# Fitting a nanobody around a cysteine in a SelT/SelW/SelH protein

A cysteine, set between a proline and a glycine, marks the middle of the binding site on our target, a SelT/SelW/SelH family protein from Halomicrobium. The binder is a 116-residue nanobody. Every structure and binding effect described here is computed, and none has been measured.

The target sequence: MSTVEIEYCVPCGFRERAIEMSEAILNGCERELDELSLVMGDHGVFRVNVDGETVYDKAEDSAELDEVVRTVRSAL

The starting nanobody: QVQLQESGGGLVQAGGSLRLSCVASGRLDDDTSVVWFRQAPGKERKFVAAILDGITYYAESVKGRFTISRDNAKNTVHLQMNSLKPEDTAVYYCHSYNRYTGPSYWGKGTQVTVSS

Structure prediction before any mutation:
Amino acid sequence: MSTVEIEYCVPCGFRERAIEMSEAILNGCERELDELSLVMGDHGVFRVNVDGETVYDKAEDSAELDEVVRTVRSAL
Amino acid sequence: QVQLQESGGGLVQAGGSLRLSCVASGRLDDDTSVVWFRQAPGKERKFVAAILDGITYYAESVKGRFTISRDNAKNTVHLQMNSLKPEDTAVYYCHSYNRYTGPSYWGKGTQVTVSS
């Protein structure tokens, strides 16, 4: 019974990556989640939280989707 | 299609200032975000600052030292960099992203080197 949040910087152009990340997490973990949400931010943020704990935090325009999904799965 | 050209980089002593400019070949509207990223050798590109619809955003590491501004009449975005530190050394890239039409555009970058 877990909640995932993806927080992303709107003005940085991270929306498409956040959507791709959400799809990847759902493909790998959907049956184990109660909620997945996108949270809009504004200072270069790209962060993934599982049950309130940050498991991925890179203020960068690059992230490997498979790496993040593995990290989320390990935290469930 | 928008083309972006950065200028204003160079070598400066720690504590000094530089002003970067990003000139766009096409019109930048209120729905287009202009973003500065920087990339140090061997590192990934990192967000520095953005301006969208007159609202400015900064990475925590540069807040209070850098100022982004837009001159719509000249299709130019500036990054005023004050109190420079050696850790600010990087290639600085101008990036534009229109939130409705999707494609992003990148400049070729301008080198900033801050010596101690």

Numbering runs sequentially along each chain and follows no antibody scheme. In the starting model, the binder's V35 and F47 meet that cysteine, target C12, while its S33, L52 and Y57 gather around target P11. The nanobody uses its framework as well as its three binding loops, CDR1 to CDR3.

Each mutant is made from the current lead, the best design so far, and compared with it. All mutations are in the binder.

## 1. S33L

Is binding gained or reduced with S33L? Reduced, the prediction says. In CDR1, S33 rests against target P11 and hydrogen-bonds to its backbone. Leucine adds bulk and removes the hydroxyl, and either might matter, but the mutant cannot be placed reliably enough to tell.

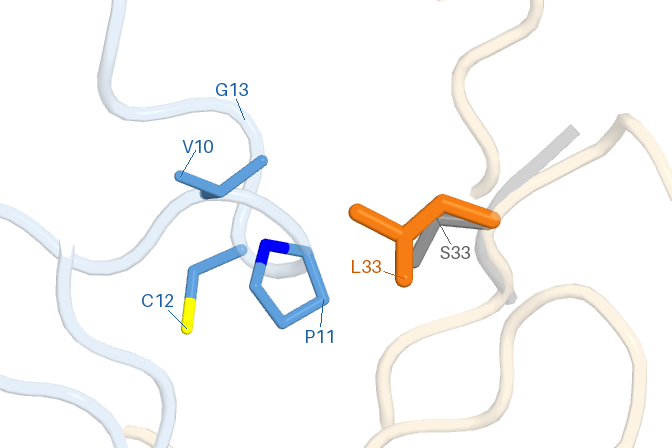
S33L is laid onto the earlier pose beside target V10, P11, C12 and G13, with the old side chain gray, the new one orange and target residues blue. Only one of the repeated predictions is pictured each time, with dashes for its possible hydrogen bonds; the text counts only contacts that most of the models share.

## 2. R99Y

Does R99Y raise binding? It doesn't; predicted binding is flat. This CDR3 arginine hydrogen-bonds to target R15 through its backbone, something tyrosine could also do. That may explain the tie, although the mutant's pose is uncertain. R99 stays.

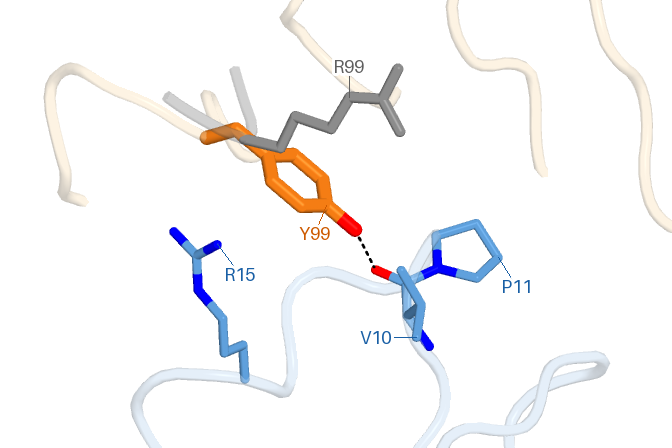
R99Y is shown with target V10, P11 and R15.

## 3. Y97F

Is Y97F a good idea or a bad one? Neither, really: modelled binding holds steady. Both rings lie against target G13 from CDR3, suggesting that the tyrosine hydroxyl adds little here. The current lead is unchanged.

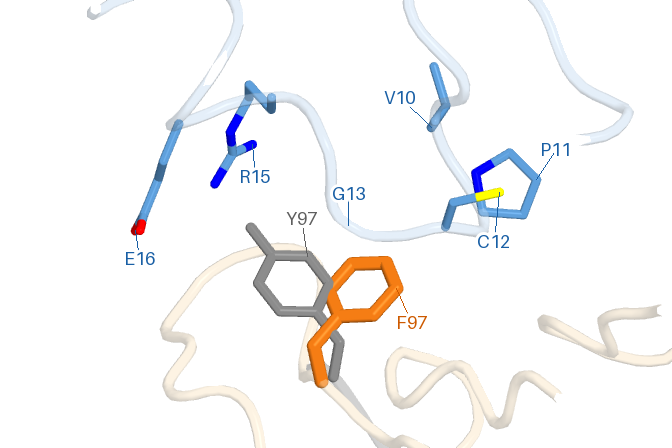
Y97F appears with target residues including G13, R15 and E16.

## 4. Y57L and Y97W

Would the mutant with Y57L and Y97W bind more weakly than the current lead, or more strongly? More weakly, by prediction. Y57 in CDR2 lies against target P11 and D42, and Y97 against target G13. Leucine may cover less surface, or tryptophan may fit awkwardly. With two mutations and no dependable pose, the cause stays open, and both are dropped.

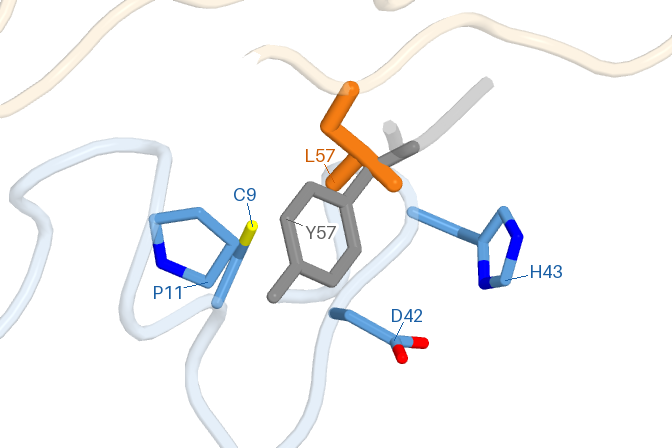
Y57L is drawn with target C9, P11, D42 and H43.

## 5. S33Y and A59N

Does pairing S33Y with A59N tend to improve binding or spoil it? It seems to do neither in the model. Y33 gives up serine's hydrogen bond but leans on target V10 and P11. The binder's F37 picks up target C12, while its L52 loses target P11. Binder position 59 makes no lasting contact either way. Gains and losses may cancel, and the pair is left behind.

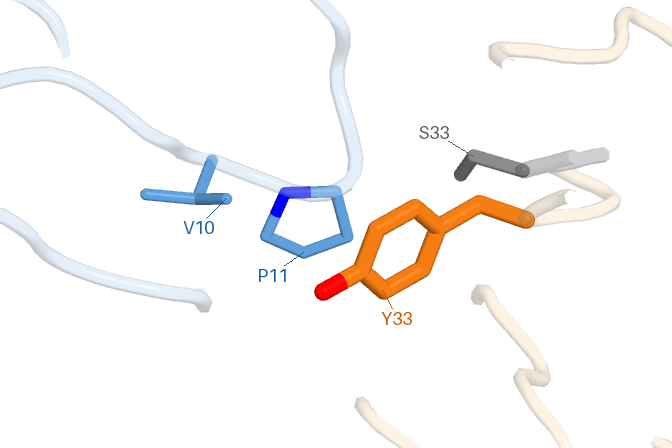
S33Y is shown beside target V10 and P11.

## 6. Y57F

Is binding gained or reduced with Y57F? Neither; it is predicted to be about the same. Phenylalanine retains the ring that meets target P11 and D42, so the hydroxyl looks dispensable, though no reliable pose confirms this. The starting design remains the current lead.

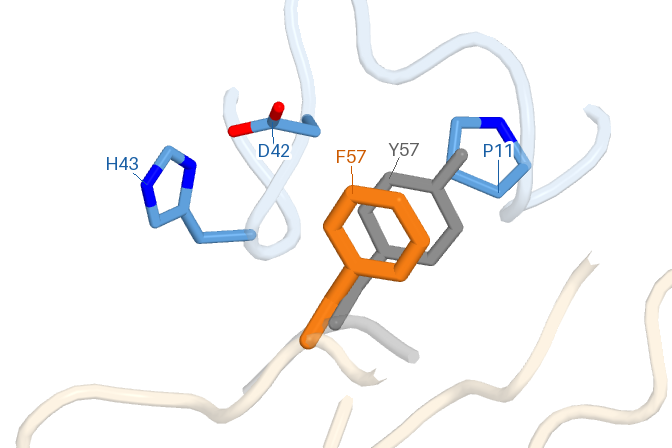
Y57F appears with target P11, D42 and H43.

## 7. Y57D and T101Y

Do Y57D and T101Y raise binding? They do in the prediction, and this mutant becomes the current lead. D57 still touches target P11 and now hydrogen-bonds to both the backbone and side chain of target H43. Those bonds may outweigh the cost of placing a negative charge near target D42. Binder position 101, in CDR3, has no stable contact before or after.

The pose also shifts: the binder's S33 moves from target P11 to C12, and its F37 from target F14 to A59. The contacts point toward the aspartate, but neither mutation is tested alone.

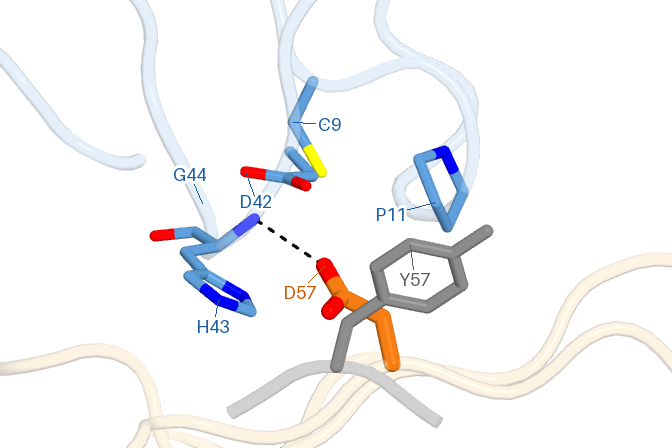
Y57D is drawn with target C9, P11, D42, H43 and G44.

## 8. Y97R

How about Y97R, good idea or bad? Good idea: predicted affinity rises. In the shifted pose, Y97 lies against target F14 and R17. Arginine forms salt bridges with target E16 and D61, although the binder's R99 loses its contact with E16. A long, positively charged side chain seems well matched to these acidic neighbours, and R97 is carried forward.

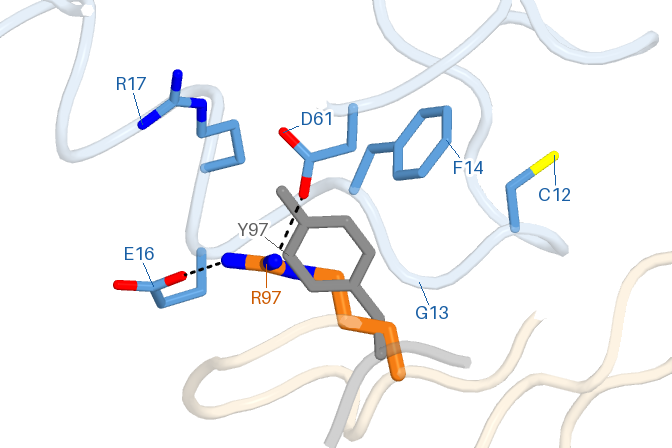
Y97R is shown with target residues including F14, E16, R17 and D61.

## 9. Y58G and N98D

Would Y58G with N98D make binding weaker or stronger? Weaker, the model suggests, so the pair is set aside. Position 58 in CDR2 bonds to target H43 through its backbone, and glycine preserves that bond. In CDR3, N98 just grazes target G13, while D98 has no consistent contact. These small differences don't explain the loss.

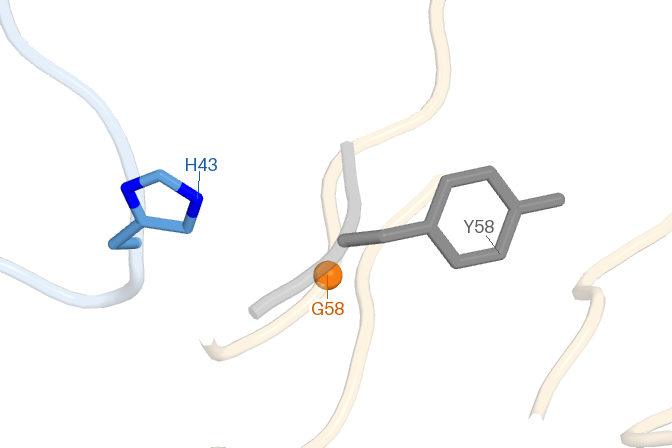
Y58G appears beside target H43.

## 10. S33I and D57Y

Does combining S33I and D57Y tend to improve binding or spoil it? It is predicted to spoil it badly. In the current lead, S33 hydrogen-bonds to the backbone of target P11 and C12, and D57 to target H43. Replacing both with larger, more hydrophobic residues plausibly disrupts these bonds. The mutant has no trustworthy pose, and the blame cannot be divided.

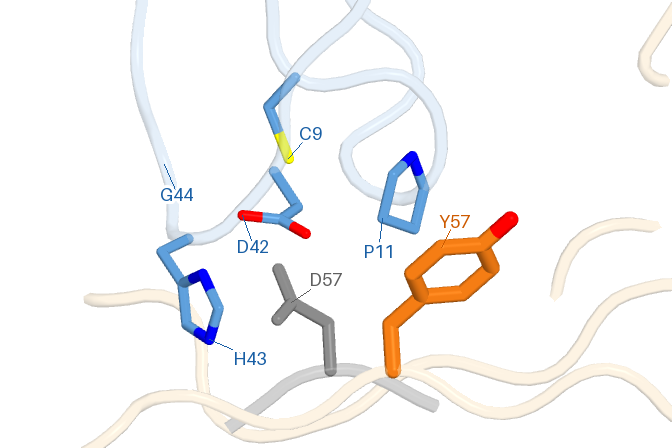
D57Y is drawn with target C9, P11, D42, H43 and G44.

## 11. N98D

Is binding gained or reduced with N98D alone? Reduced, according to the model. Asparagine and aspartate both merely brush target G13, so the contacts offer no explanation. The result does suggest that N98D could account for the loss in mutant 9. N98 stays.

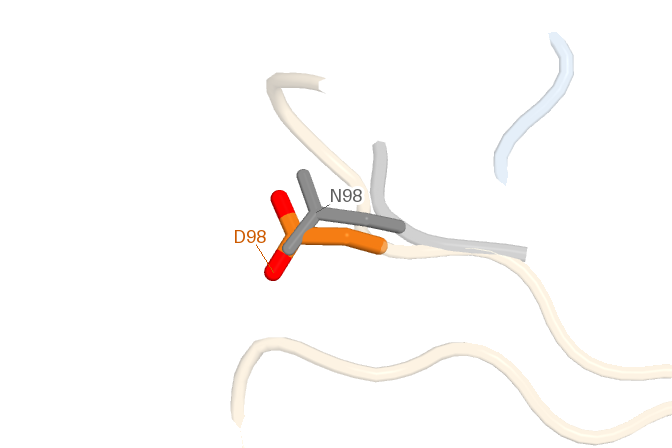
N98D is shown with no target residue close enough to draw.

## 12. S33D

Does S33D raise binding? It doesn't; it lowers predicted binding sharply. Serine's hydroxyl can donate a hydrogen bond to the target backbone at P11 and C12. A charged aspartate cannot, and it is costly to shield from water. That is a plausible cause, though the model finds no convincing placement for this mutant.

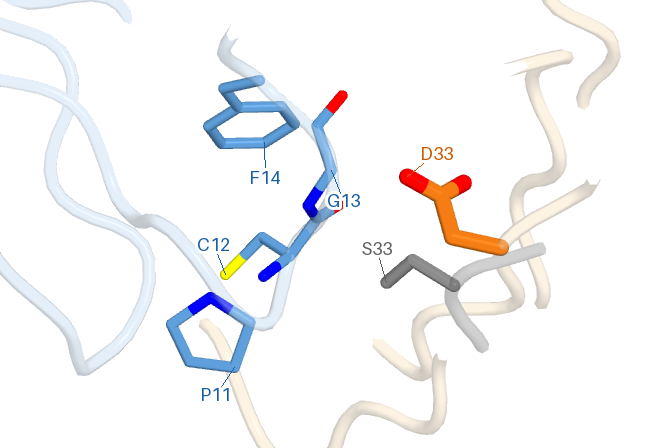
S33D appears with target P11, C12, G13 and F14.

## 13. V35Y

Is V35Y a good move or a bad one? A bad one: computed binding drops steeply. V35 in CDR1 sets a compact, nonpolar side chain against target C12. The much larger tyrosine probably has no room there, though its position is too uncertain to show a clash. Valine is retained.

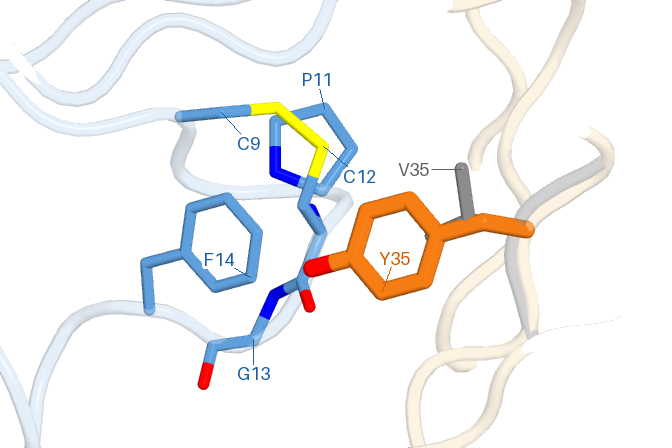
V35Y is laid onto the earlier pose with target C9, P11, C12, G13 and F14.

## 14. S33G and Y58G

Would the mutant with S33G and Y58G bind more weakly or more strongly? More strongly, by prediction, and it becomes the current lead. G33 loses serine's hydrogen bonds and only skims target P11, C12 and G13. G58 keeps its backbone bond to target H43.

The gains appear at the binder's R99, which now rests on target G13 and makes a backbone-to-backbone hydrogen bond with target E16. Removing side chains may let the loops settle differently, but neither glycine can take sole credit.

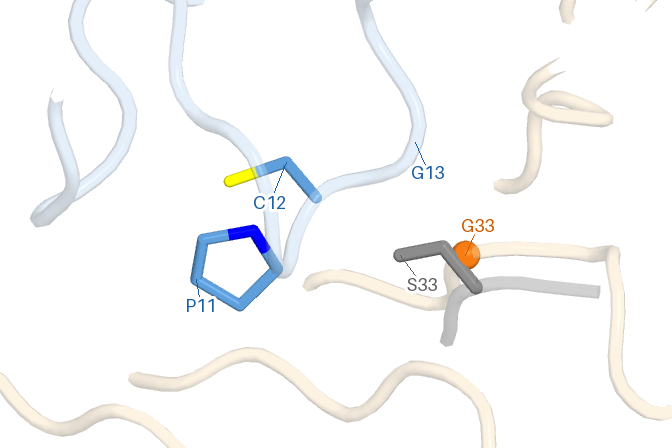
S33G is drawn beside target P11, C12 and G13.

## 15. P103G

Does P103G tend to improve binding or spoil it? It improves modelled binding, and the mutation is kept. Neither residue at this CDR3 position holds a contact with the target. Elsewhere, the binder's R97 regains a salt bridge to target D61 that had lapsed, its Y100 leaves target R15, and its R99 comes near that same positive residue. Exchanging rigid proline for flexible glycine may help indirectly by letting the loop adjust.

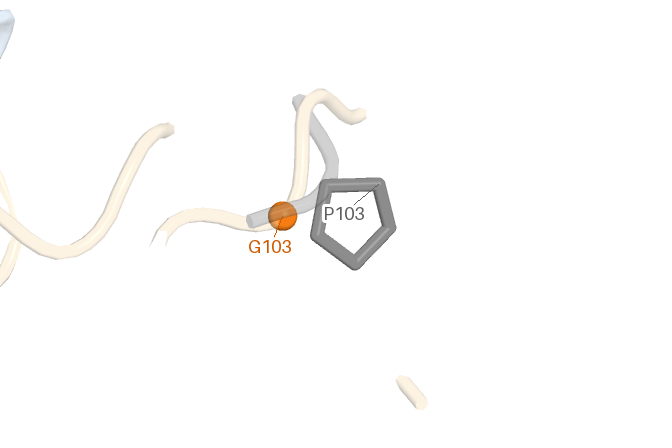
P103G is shown with no target residue near enough to include.

## 16. G58E and R97P

Do G58E and R97P raise binding? They don't; they are predicted to lower it. E58 retains the backbone bond to target H43. P97 still touches target F14 and R17, but the salt bridges to target E16 and D61 disappear.

The pose shifts too, taking the binder's F47 off target C12 and bringing its E44 near the similarly charged target E60. Lost charge pairing is a likely contributor, though the two mutations aren't separated. Neither is kept.

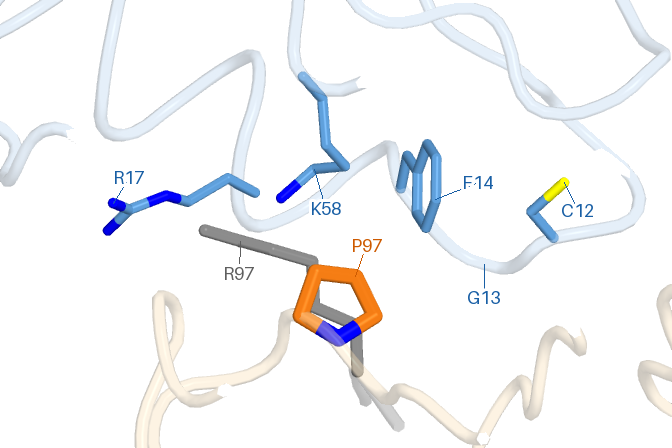
R97P is shown with the old binder laid onto the new pose, beside target residues including F14, R17 and K58.

## 17. G33M and A50Y

G33M plus A50Y: good idea or bad? Bad idea; predicted binding falls a long way. A50 in CDR2 sits against target C12, and G33 lies lightly along target P11 to G13. Enlarging both could crowd this stretch, but the model settles on no clear pose, and either mutation might be responsible.

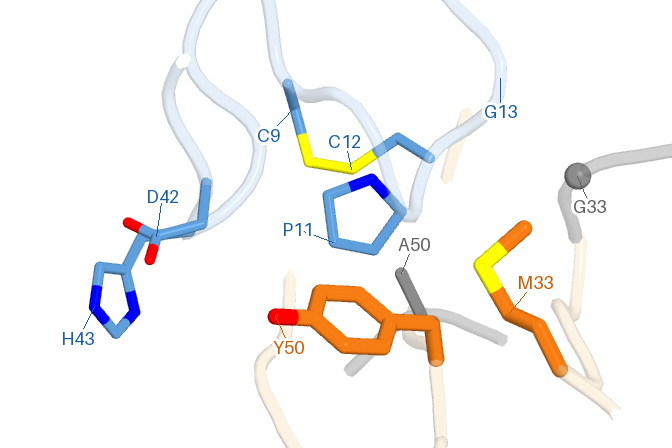
A50Y and G33M appear with target residues including P11, C12, G13 and H43.

## 18. L52G

Would L52G bind more weakly than the current lead, or more strongly? Far more weakly, the model predicts. L52 in CDR2 presses against the nonpolar ring of target P11, which glycine scarcely reaches. The binder's R97 also loses target F14, and its R99 loses target G13 and the backbone bond to E16. New contacts, from binder A50 to target P11 and binder R97 to target E20, apparently fail to compensate. Leucine may help seat the wider interface, and it stays.

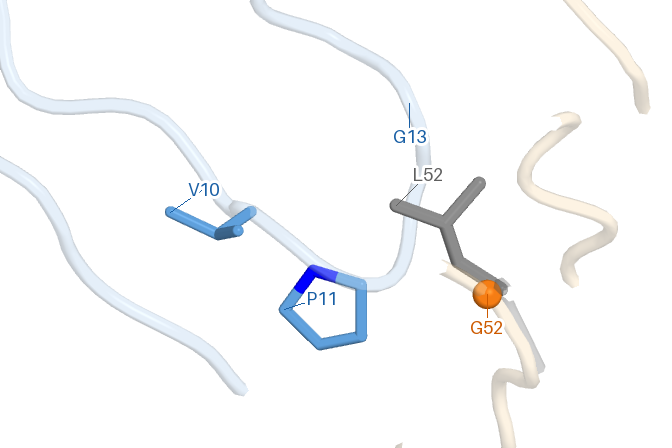
L52G is drawn with target V10, P11 and G13.

## The resulting design

The best design overall is mutant 15, which carries S33G, Y57D, Y58G, Y97R, T101Y and P103G. Its predicted binding is far better than that of the starting nanobody, and its interface is modelled with confidence.

Its sequence: QVQLQESGGGLVQAGGSLRLSCVASGRLDDDTGVVWFRQAPGKERKFVAAILDGITDGAESVKGRFTISRDNAKNTVHLQMNSLKPEDTAVYYCHSRNRYYGGSYWGKGTQVTVSS

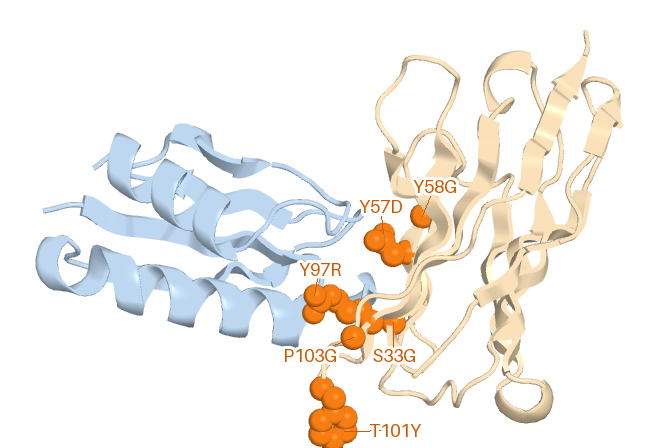
The whole final complex shows the target in pale blue and the binder in pale orange, with side chains that differ from the start as orange spheres.

## What this target wants from a binder

The predictions favor a close, nonpolar fit around target P11 and C12. The binder's L52 covers the proline, while its V35, A50 and F47 surround the cysteine. Binder position 33 is glycine in the best design. Leucine and aspartate each lower predicted binding there, but size alone is no rule, since tyrosine is tolerated alongside A59N in the starting design.

Around that core, the models favor polar partners. The binder's D57, which arrives together with Y101, hydrogen-bonds to target H43, as does the backbone at binder position 58. Arginine at binder position 97 pairs with target E16 and D61, and the backbone of binder R99 also holds E16. Glycine is preferred to proline at binder position 103, despite making no steady contact. The binder's R45 and W106 meet target E60, and its F37, H95 and S104 meet target A59, F14 and D61 respectively, though none of these positions is tested by mutation.

The predictions argue against stripping the binder's L52, putting a large ring at position 35, or placing aspartate at 33 or 98. The paired mutants add more tentative warnings: avoid crowding positions 33 and 50, and keep the charged side chains at 57 and 97.